# Side-chain swaps in an antibody Fv against ribosome-binding factor A

The target is ribosome-binding factor A from Nevskiaceae: MKEFPRKLRINTQLQRELSELIVSHLTDPRLEGVSITTVDVAGDLRNATIRVSSLGSDAELAQAVTALHGAVPLLRKALGARLRMRYTPQLHFRADTQIRQADRLTQLIRDAVQSDKKHSPDPDAEPDQD

The starting Fv, numbered sequentially along each chain, is: VH: EVQLVESGGGLVQPKGSLKLSCAASGFNFSGYDMNWVRQAPGKGLEWVARINDKVMDYVTYYADSVKDRFTISRDDSQSMLYLQMNNLKTEDTAMYYCVRRLFGYWGQGTSVTVSS VL: DIQMTQSPASLSASVGETVTITCRASGNISSKLAWFQQKQGKSPQLLVYNANQLFDGVPSRFSGSGSGTQYSLKINSLQPEDFGSYYCQHASKNSFTFGGGTKLEIK

In silico complex, binder last:
């Protein structure tokens, strides 16, 4: 049974495709420095939550999320040509705040200390054709 | 699987013309931006041109070194990418690669030699 | 236009060593940077995109890091198949720039 690997593959594919499309298809200056931190597609594959961060202020990040919401129709159209899914999921962009970024850096430092003693590889994920 | 196969390279004299082709398969060609990247013998990689997908109305972009001499085009119905090269110079001598999706998939390249 | 300065231009190392290749941009590129490997006689292969995202099938001994104008590719515990040339690349909507390359040779 590969239901969990399929969701993980779709999340990974969406993150790659959206990261590329933001660079290649969007010109809004509010998107400067924006990167996707997580993608979580719903179990029915009809909705995806995309969390984004930037090096700017929380106010600048909020403006970037607004710009991304305005770009959803364009992004979904471009995704539809790239994905082999029956439905192109609706895109819900959310800010990944500075506090979460600080907590993530702290956790990466703790994980690096732990990995000096014991290391586990990340789970593999690869795109799957829908 | 994604495949990109370039053709049309060869030996040409300065100020001559050559048209390169790239046959694409294994993906929905019309959904992706396409690029040409070149590599002179023993040198690094140099981006040449890009053409956007159908959603972005096939807008084209060129490196300054080739602007007004080269024309990128595509035929989505045949999954073909083209590079028309005019007024060729010796510095255009290179292996030319067809590239999809932020340089994640590359063809094998086709060799162009511009020599008198 | 953004210029990419890659160093070192060449590097000799033994199997099992750890190496680091660096790339400096002439302006802030906001982690929009990729790393490619090119073996002799072959076309380039993507290793890392968005500065630190490993591409499918790339071994975990490769890692990318950096932000702003300075970026690095680290290769832990070199394997015989890792020798070749490495390029960084920045892409924006209007601009594509490669670093000058690093030739990684077996010592």
């Amino acid at each position: 049974m590969k239901e969990f690997p399929r969701k993980l593959r779709i999340n990974t594919q969406l993150q790659r495709e959206l990261s590329e499309l933001i660079v290649s298809h969007l010109t809004d200056p509010r998107l400067e420095g924006v990167s996707i931190t997580t993608v979580d597609v719903a179990g029915d594959l009809r909705n995806a939550t995309i969390r984004v961060s930037s090096l700017g202020s929380d106010a600048e990040l909020a403006q970037a999320v607004t710009a991304l919401h305005g770009a959803v129709p364009l992004l979904r159209k471009a995704l539809g040509a790239r994905l082999r899914m029956r439905y192109t999921p609706q895109l819900h962009f959310r800010a990944d705040t500075q506090i979460r970024q600080a907590d993530r850096l702290t956790q990466l430092i703790r994980d690096a200390v732990q990995s000096d003693k014991k290391h586990s590889p990340d789970p593999d994920a690869e795109p799957d054709q829908d | 699987e994604v495949q990109l196969v370039e053709s049309g390279g060869g030996l040409v004299q300065p100020k001559g013309s050559l048209k390169l082709s790239c046959a694409a398969s294994g993906f929905n060609f019309s959904g992706y931006d396409m690029n040409w990247v070149r590599q002179a013998p023993g040198k690094g990689l140099e981006w040449v041109a890009r053409i956007n997908d159908k959603v972005m109305d096939y807008v084209t972009y060129y490196a300054d070194s080739v602007k007004d001499r080269f024309t990128i085009s595509r035929d989505d119905s045949q999954s073909m990418l083209y590079l028309q090269m005019n007024n060729l110079k010796t510095e255009d001598t290179a292996m030319y690669y067809c590239v999809r999706r932020l340089f994640g998939y590359w063809g094998q390249g086709t060799s162009v030699t511009v020599s008198s | 236009d953004i210029q990419m300065t890659q160093s070192p231009a060449s590097l000799s190392a033994s199997v099992g060593e750890t190496v680091t290749i660096t790339c400096r941009a002439s302006g802030n590129i906001s982690s929009k940077l990729a790393w490619f490997q090119q073996k002799q006689g072959k076309s380039p292969q993507l290793l890392v995109y968005n500065a630190n995202q490993l591409f499918d099938g790339v071994p975990s001994r490769f890692s990318g890091s950096g932000s702003g104008t300075q970026y690095s590719l680290k290769i832990n515990s070199l394997q015989p198949e890792d020798f070749g040339s490495y390029y960084c690349q920045h892409a924006s909507k209007n601009s594509f720039t490669f670093g000058g390359g690093t030739k990684l040779e077996i010592k």

All structures and effects on binding described here are computed, and none has been tested by experiment.

1. Heavy V55I ranks about the same as the starting design, which remains the running best. Heavy Val55, in CDR-H2, lies against Lys77 and Ala78 on a target helix, and isoleucine touches the same residues. Both side chains are branched and nonpolar, suited to an alanine methyl group and the hydrocarbon stem of a lysine, and the extra carbon finds no new partner. Elsewhere, heavy Arg101 loses its salt bridge to target Glu20 at no evident net cost.

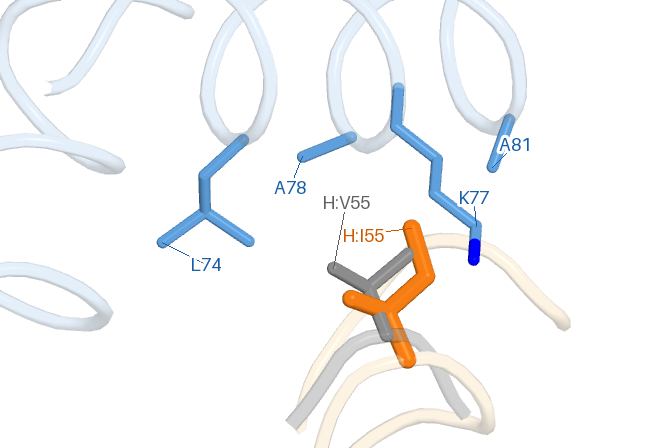
Heavy V55I beside target Lys77 and Ala78, with the old side chain in gray, the new one in orange and target residues in blue. Dashes in these pictures mark polar contacts in a single prediction; the text counts only contacts that most of the models share.

2. Heavy M56F is predicted to bind better and becomes the running best. Heavy Met56, also in CDR-H2, rests on target His25 and Leu74. Phenylalanine keeps those contacts and adds Ala78, so its broad, rigid ring probably covers this patch between helices more fully than the flexible methionine does. The pose shifts as well, and the hydrogen bond to target His25 passes from heavy Asp53 to heavy Asp33.

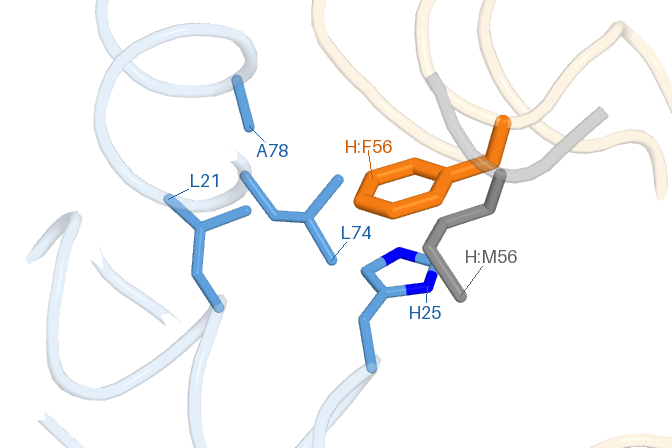
Heavy M56F with target Leu21, His25, Leu74 and Ala78.

3. Heavy L102R/light S31R brings a predicted loss, and both swaps are dropped. At heavy position 102, in CDR-H3, arginine lies against target Glu20 as leucine did, but forms no salt bridge. In CDR-L1, light Ser31 touched target Glu32, whereas the arginine replacing it has no lasting contact. The pose shifts. Placing positive charges near glutamates evidently does not guarantee ion pairs, though the loss cannot be assigned to either swap alone.

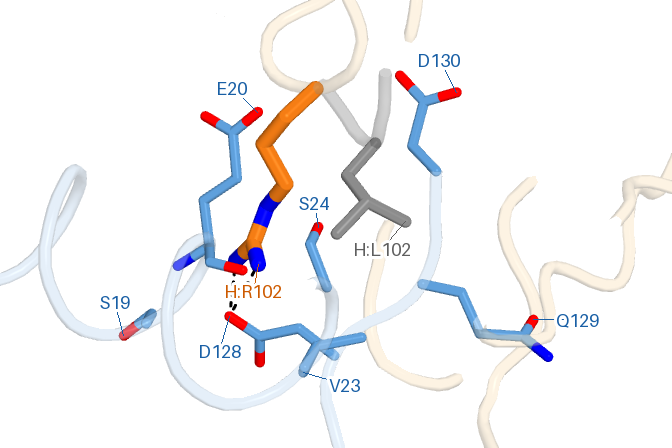
Heavy L102R with target Ser19, Glu20, Val23 and Ser24.

4. Heavy G31K is predicted to bind far worse and is rejected. Heavy Gly31, in CDR-H1, uses its backbone to hydrogen-bond to target Arg82 at the end of a helix. With lysine here, that bond is gone, the residue rests on target Ala81, and the Fv takes a different pose. Glycine allows close approach and backbone angles that other residues find difficult, and either property could be needed at this spot.

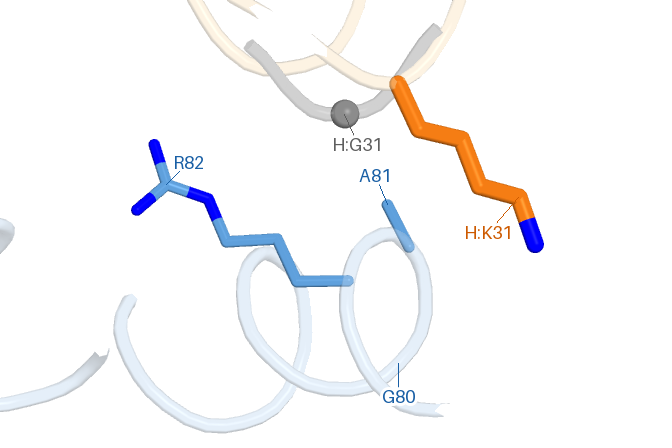
Heavy G31K near target Gly80, Ala81 and Arg82.

5. Heavy V55A ranks worse than the running best, so valine stays. Alanine still touches target Lys77 and Ala78, but the pose shifts. A lone methyl group presumably buries less of the helix surface. Taken with the isoleucine variant, this suggests that valine supplies enough bulk and that a little more adds nothing.

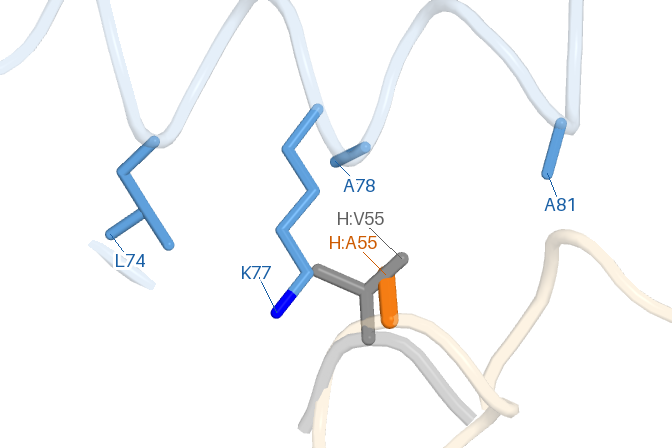
Heavy V55A facing target Leu74, Lys77, Ala78 and Ala81.

6. Heavy N28V/F56Q gives a large predicted loss and is discarded. The model cannot place this variant reliably, so its new contacts are unknown. In the running best, heavy Asn28 in CDR-H1 hydrogen-bonds to the backbone of target Ala81, which a valine side chain cannot do. Glutamine, meanwhile, puts a polar amide where heavy Phe56 covered target His25, Leu74 and Ala78. Either change could be responsible, or both.

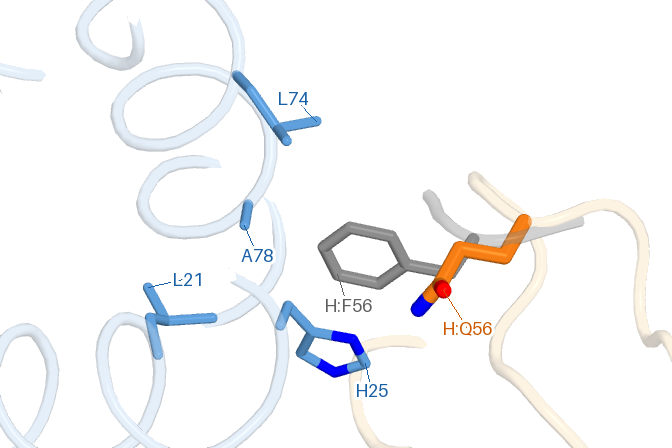
Heavy F56Q laid onto the earlier design's pose, with target Leu21, His25, Leu74 and Ala78.

7. Heavy G31R ranks far worse, and glycine is retained. Arginine lies against target Ala81 and hydrogen-bonds to its backbone, but the bond from heavy Gly31 to target Arg82 is lost and the Fv again sits differently. As with lysine, a long, positive side chain seems incompatible with the original fit. A new hydrogen bond need not compensate for a disrupted pose.

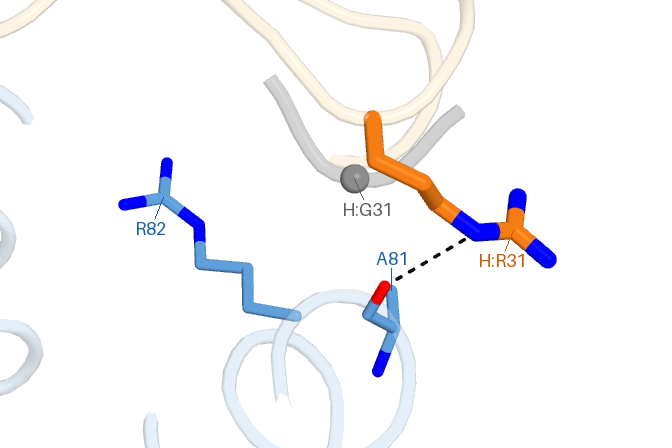
Heavy G31R beside target Ala81 and Arg82.

8. Heavy G31Y/L102A is predicted to bind much worse and is not kept. No dependable pose emerges. Tyrosine introduces a bulky ring where heavy Gly31 approached target Arg82, while alanine removes most of the heavy Leu102 side chain that lay on target Glu20. The earlier swaps at heavy position 31 make tyrosine a plausible cause, but its effect is not separated from that of alanine.

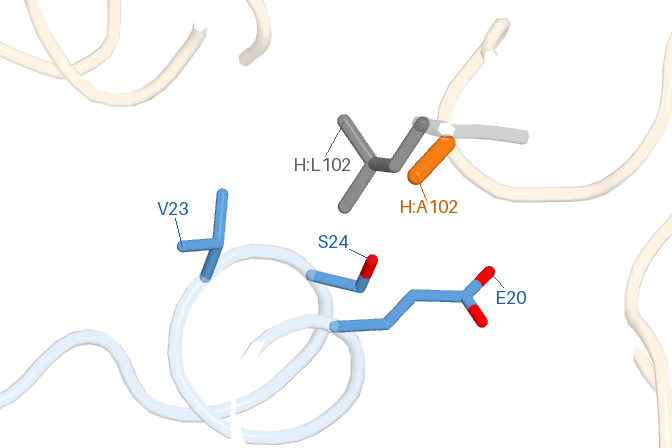
Heavy L102A laid onto the earlier design's pose, near target Glu20, Val23 and Ser24.

9. Heavy N28K yields a predicted gain and joins heavy M56F in the running best. Heavy Asn28 hydrogen-bonded to the backbone of target Ala81. In a shifted pose, lysine bonds to the backbone of target Gly80 and Leu83 and lies along Ala81, Arg82 and Arg84. The end of a helix exposes carbonyl oxygens that can accept hydrogen bonds, even with positive side chains nearby. The gain may come from engaging more of this helix end and the loop that follows it.

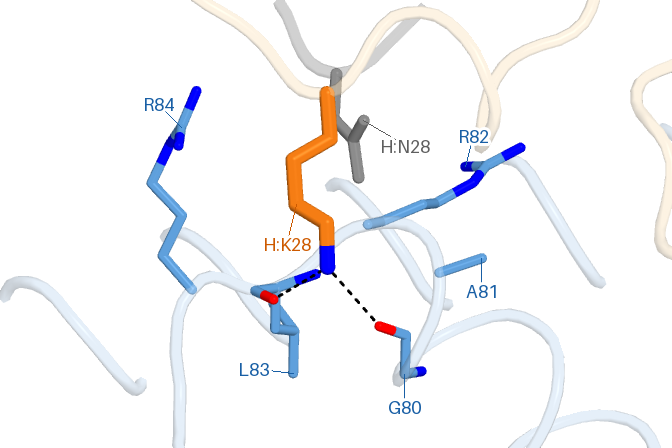
Heavy N28K with target Gly80, Ala81, Arg82, Leu83 and Arg84.

10. Heavy D33S/R101T ranks better, and both swaps are carried forward. Beforehand, heavy Asp33 in CDR-H1 hydrogen-bonded to target His25, and heavy Arg101 in CDR-H3 lay against target Ser24 and hydrogen-bonded to it. Now heavy Ser33 only grazes His25, and heavy Thr101 just reaches target Glu20. Light Gln53 gains contact with Ser35 on a target strand. These contacts do not readily explain the improvement. Small neutral residues may be cheaper to bury than charged ones, but neither swap is tested alone.

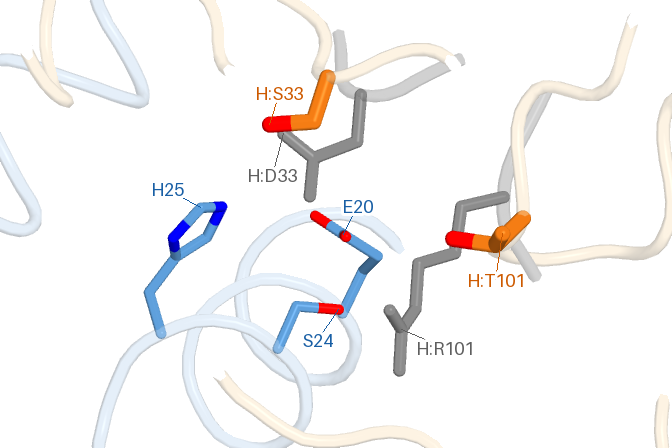
Heavy D33S/R101T with target Glu20, Ser24 and His25.

11. With heavy F103G/light A91Y, the Fv is predicted to bind better, and this variant becomes the running best. Heavy Phe103, in CDR-H3, lay against target Arg16, and glycine makes no persistent contact. In CDR-L3, light Ala91 hardly reached target Val23, whereas tyrosine packs against it. Heavy Thr101 also settles onto target Glu20, while light Lys93 loses touch with target Thr27. An aromatic ring suits the nonpolar valine, and removing the phenylalanine may let the loops adjust, but the credit belongs to the pair.

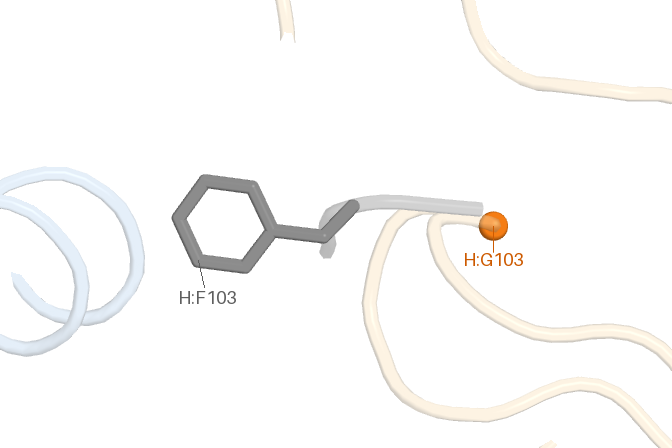
Heavy F103G, with the old binder laid onto the new pose and no target residue close enough to be drawn.

12. Light N28D leaves the ranking essentially unchanged and is not adopted. Light Asn28, in CDR-L1, only brushes Glu32 in a target loop. Aspartate puts a negative charge near that glutamate, which might be expected to repel it. The lack of a clear penalty suggests a peripheral site where water screens the charges.

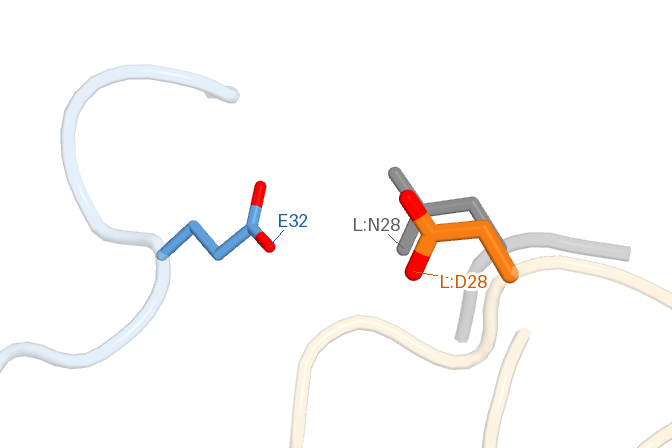
Light N28D near target Glu32.

13. Heavy L102I/light S30V is predicted to bind about as well as the running best, which stands. At heavy position 102, isoleucine lies on target Glu20 and Val23 just as leucine does. At light position 30, in CDR-L1, valine takes over serine's contact with target Glu32. Together the swaps preserve the same partners, suggesting some tolerance for modest changes in shape, although opposing effects could have cancelled.

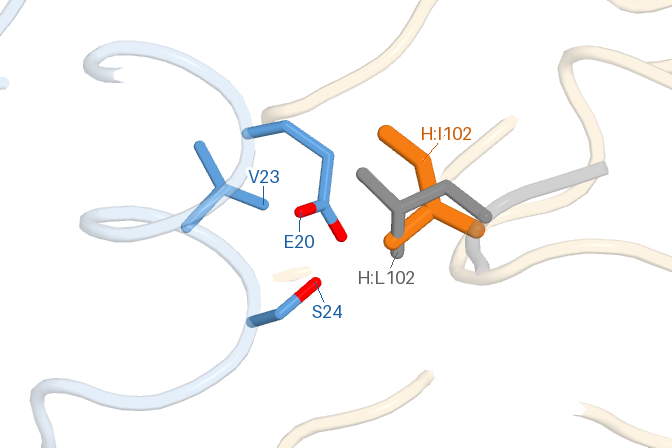
Heavy L102I against target Glu20, Val23 and Ser24.

14. Heavy K28T produces no clear predicted gain or loss, so lysine stays. Heavy Lys28 hydrogen-bonds to the backbone of target Gly80 and Leu83 and lies against Arg82 and Arg84. Threonine bonds to the backbone of Arg82 instead and keeps the contact with Arg84, while light Tyr49 gains contact with target Val23. Lysine's length and charge therefore appear dispensable. What the two residues share is a hydrogen bond to the target backbone combined with packing against Arg84, which the original asparagine did not provide.

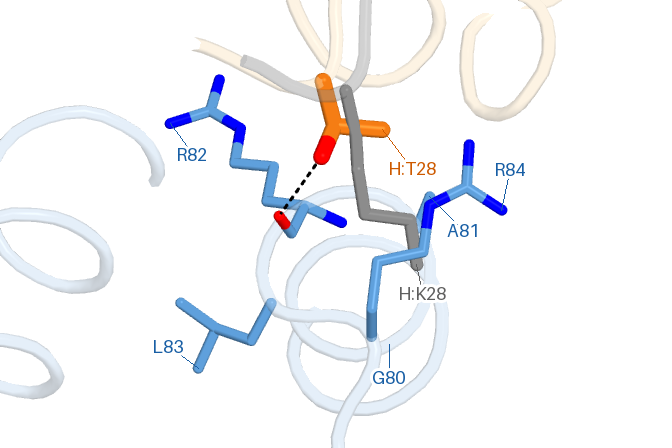
Heavy K28T alongside target Gly80, Ala81, Arg82, Leu83 and Arg84.

15. Heavy F56L is predicted to bind worse, and phenylalanine is kept. In the running best, heavy Phe56 spans target Leu21, His25, Leu74 and Ala78. Leucine holds only His25, the pose shifts, and heavy Asp53 regains its hydrogen bond to that histidine. Since both leucine and methionine rank below phenylalanine, nonpolar character alone seems insufficient. The ring's breadth probably lets it bridge the two helices.

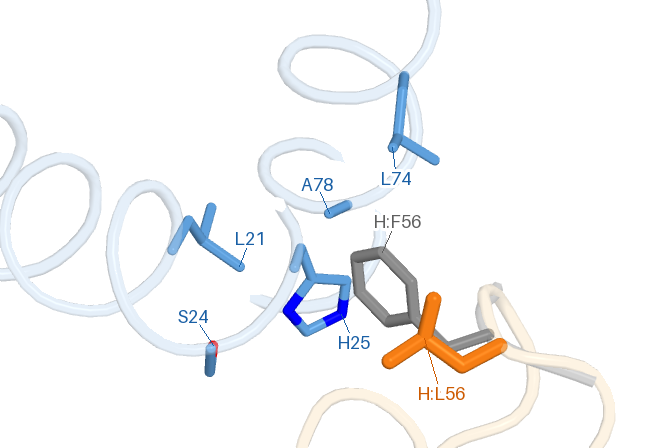
Heavy F56L with target Leu21, Ser24, His25, Leu74 and Ala78.

16. Heavy G31D/F56H ranks far below the running best and is set aside. Its pose is too uncertain to read contacts from. Aspartate might seem a good partner for target Arg82, but heavy Gly31 binds that residue through its backbone, and there may be no room for a side chain. Histidine keeps a ring at heavy position 56, though a smaller, more polar one for the patch around target Leu21 and Leu74. Their separate effects are unknown.

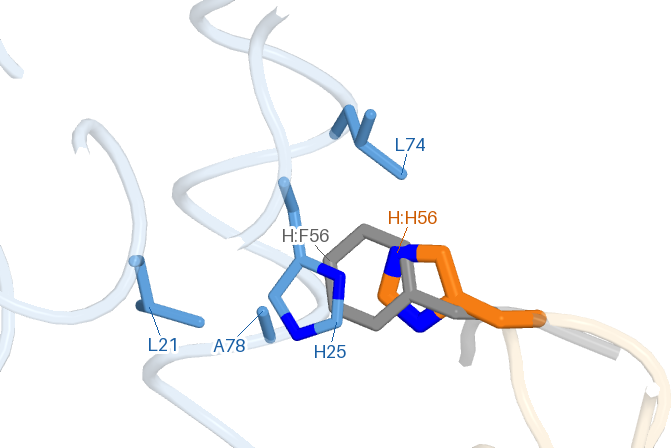
Heavy F56H laid onto the earlier design's pose, with target Leu21, His25, Leu74 and Ala78.

17. Heavy G31K, now made in the current running best, again brings a large predicted loss and is rejected. The swap replaces the glycine whose backbone bonds to target Arg82, and this time the model finds no reliable placement for the Fv. The improvements elsewhere have not made lysine acceptable, consistent with a local need for glycine's small size or flexibility.

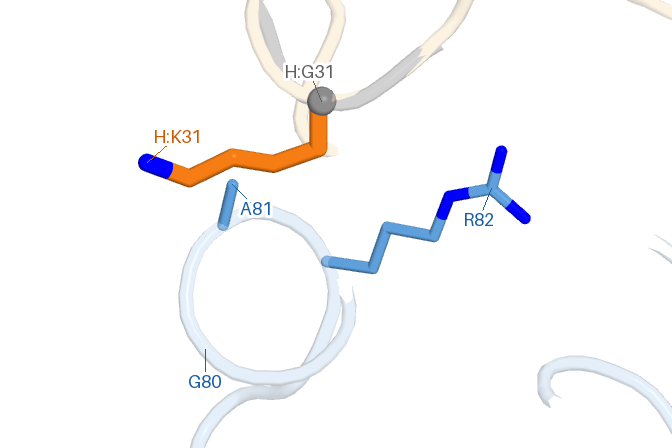
Heavy G31K laid onto the earlier design's pose, near target Gly80, Ala81 and Arg82.

The best design overall is variant 11, which carries heavy N28K/D33S/M56F/R101T/F103G and light A91Y. It ranks far better than the start, and its interface is modelled with confidence.

Its sequence is: VH: EVQLVESGGGLVQPKGSLKLSCAASGFKFSGYSMNWVRQAPGKGLEWVARINDKVFDYVTYYADSVKDRFTISRDDSQSMLYLQMNNLKTEDTAMYYCVRTLGGYWGQGTSVTVSS VL: DIQMTQSPASLSASVGETVTITCRASGNISSKLAWFQQKQGKSPQLLVYNANQLFDGVPSRFSGSGSGTQYSLKINSLQPEDFGSYYCQHYSKNSFTFGGGTKLEIK

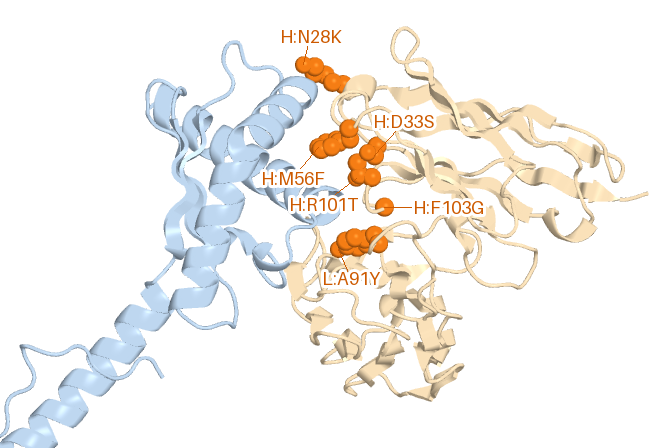
The final complex, with the target in pale blue, the binder in pale orange and side chains that differ from the start as orange spheres.

Against this target, the predictions favor close backbone contact at the helix end around Arg82, with nonpolar packing nearby. Glycine is preferred at heavy position 31, next to heavy Tyr32, which lies on target Arg82 and hydrogen-bonds to Glu17. Heavy position 28 does well with lysine or threonine, each bonding to the target backbone and touching Arg84. Heavy position 56 favors phenylalanine across target Leu21, His25, Leu74 and Ala78, and heavy position 55 favors valine or isoleucine against Lys77 and Ala78.

Along the helix bearing target Glu20, Val23 and His25, the predictions favor small polar residues at heavy positions 33 and 101, adopted as a pair, with heavy Ser33 hydrogen-bonding to His25 in the final model. Heavy Gly103 and light Tyr91 are likewise supported together, and a branched nonpolar residue suits heavy position 102. The light chain also contributes contacts that no swap tests: its Lys32 bonds to the backbone of target Val23 and Leu26, its Asn50 bonds to the backbone of target Val34, and its Asp56 forms a salt bridge with target Arg16.

Above all, the predictions argue against replacing heavy Gly31, since every variant that does so ranks far worse. They also disfavor shrinking heavy Val55, giving up the phenyl ring at heavy position 56, and adding arginines together at heavy position 102 and light position 31, despite the target glutamates nearby.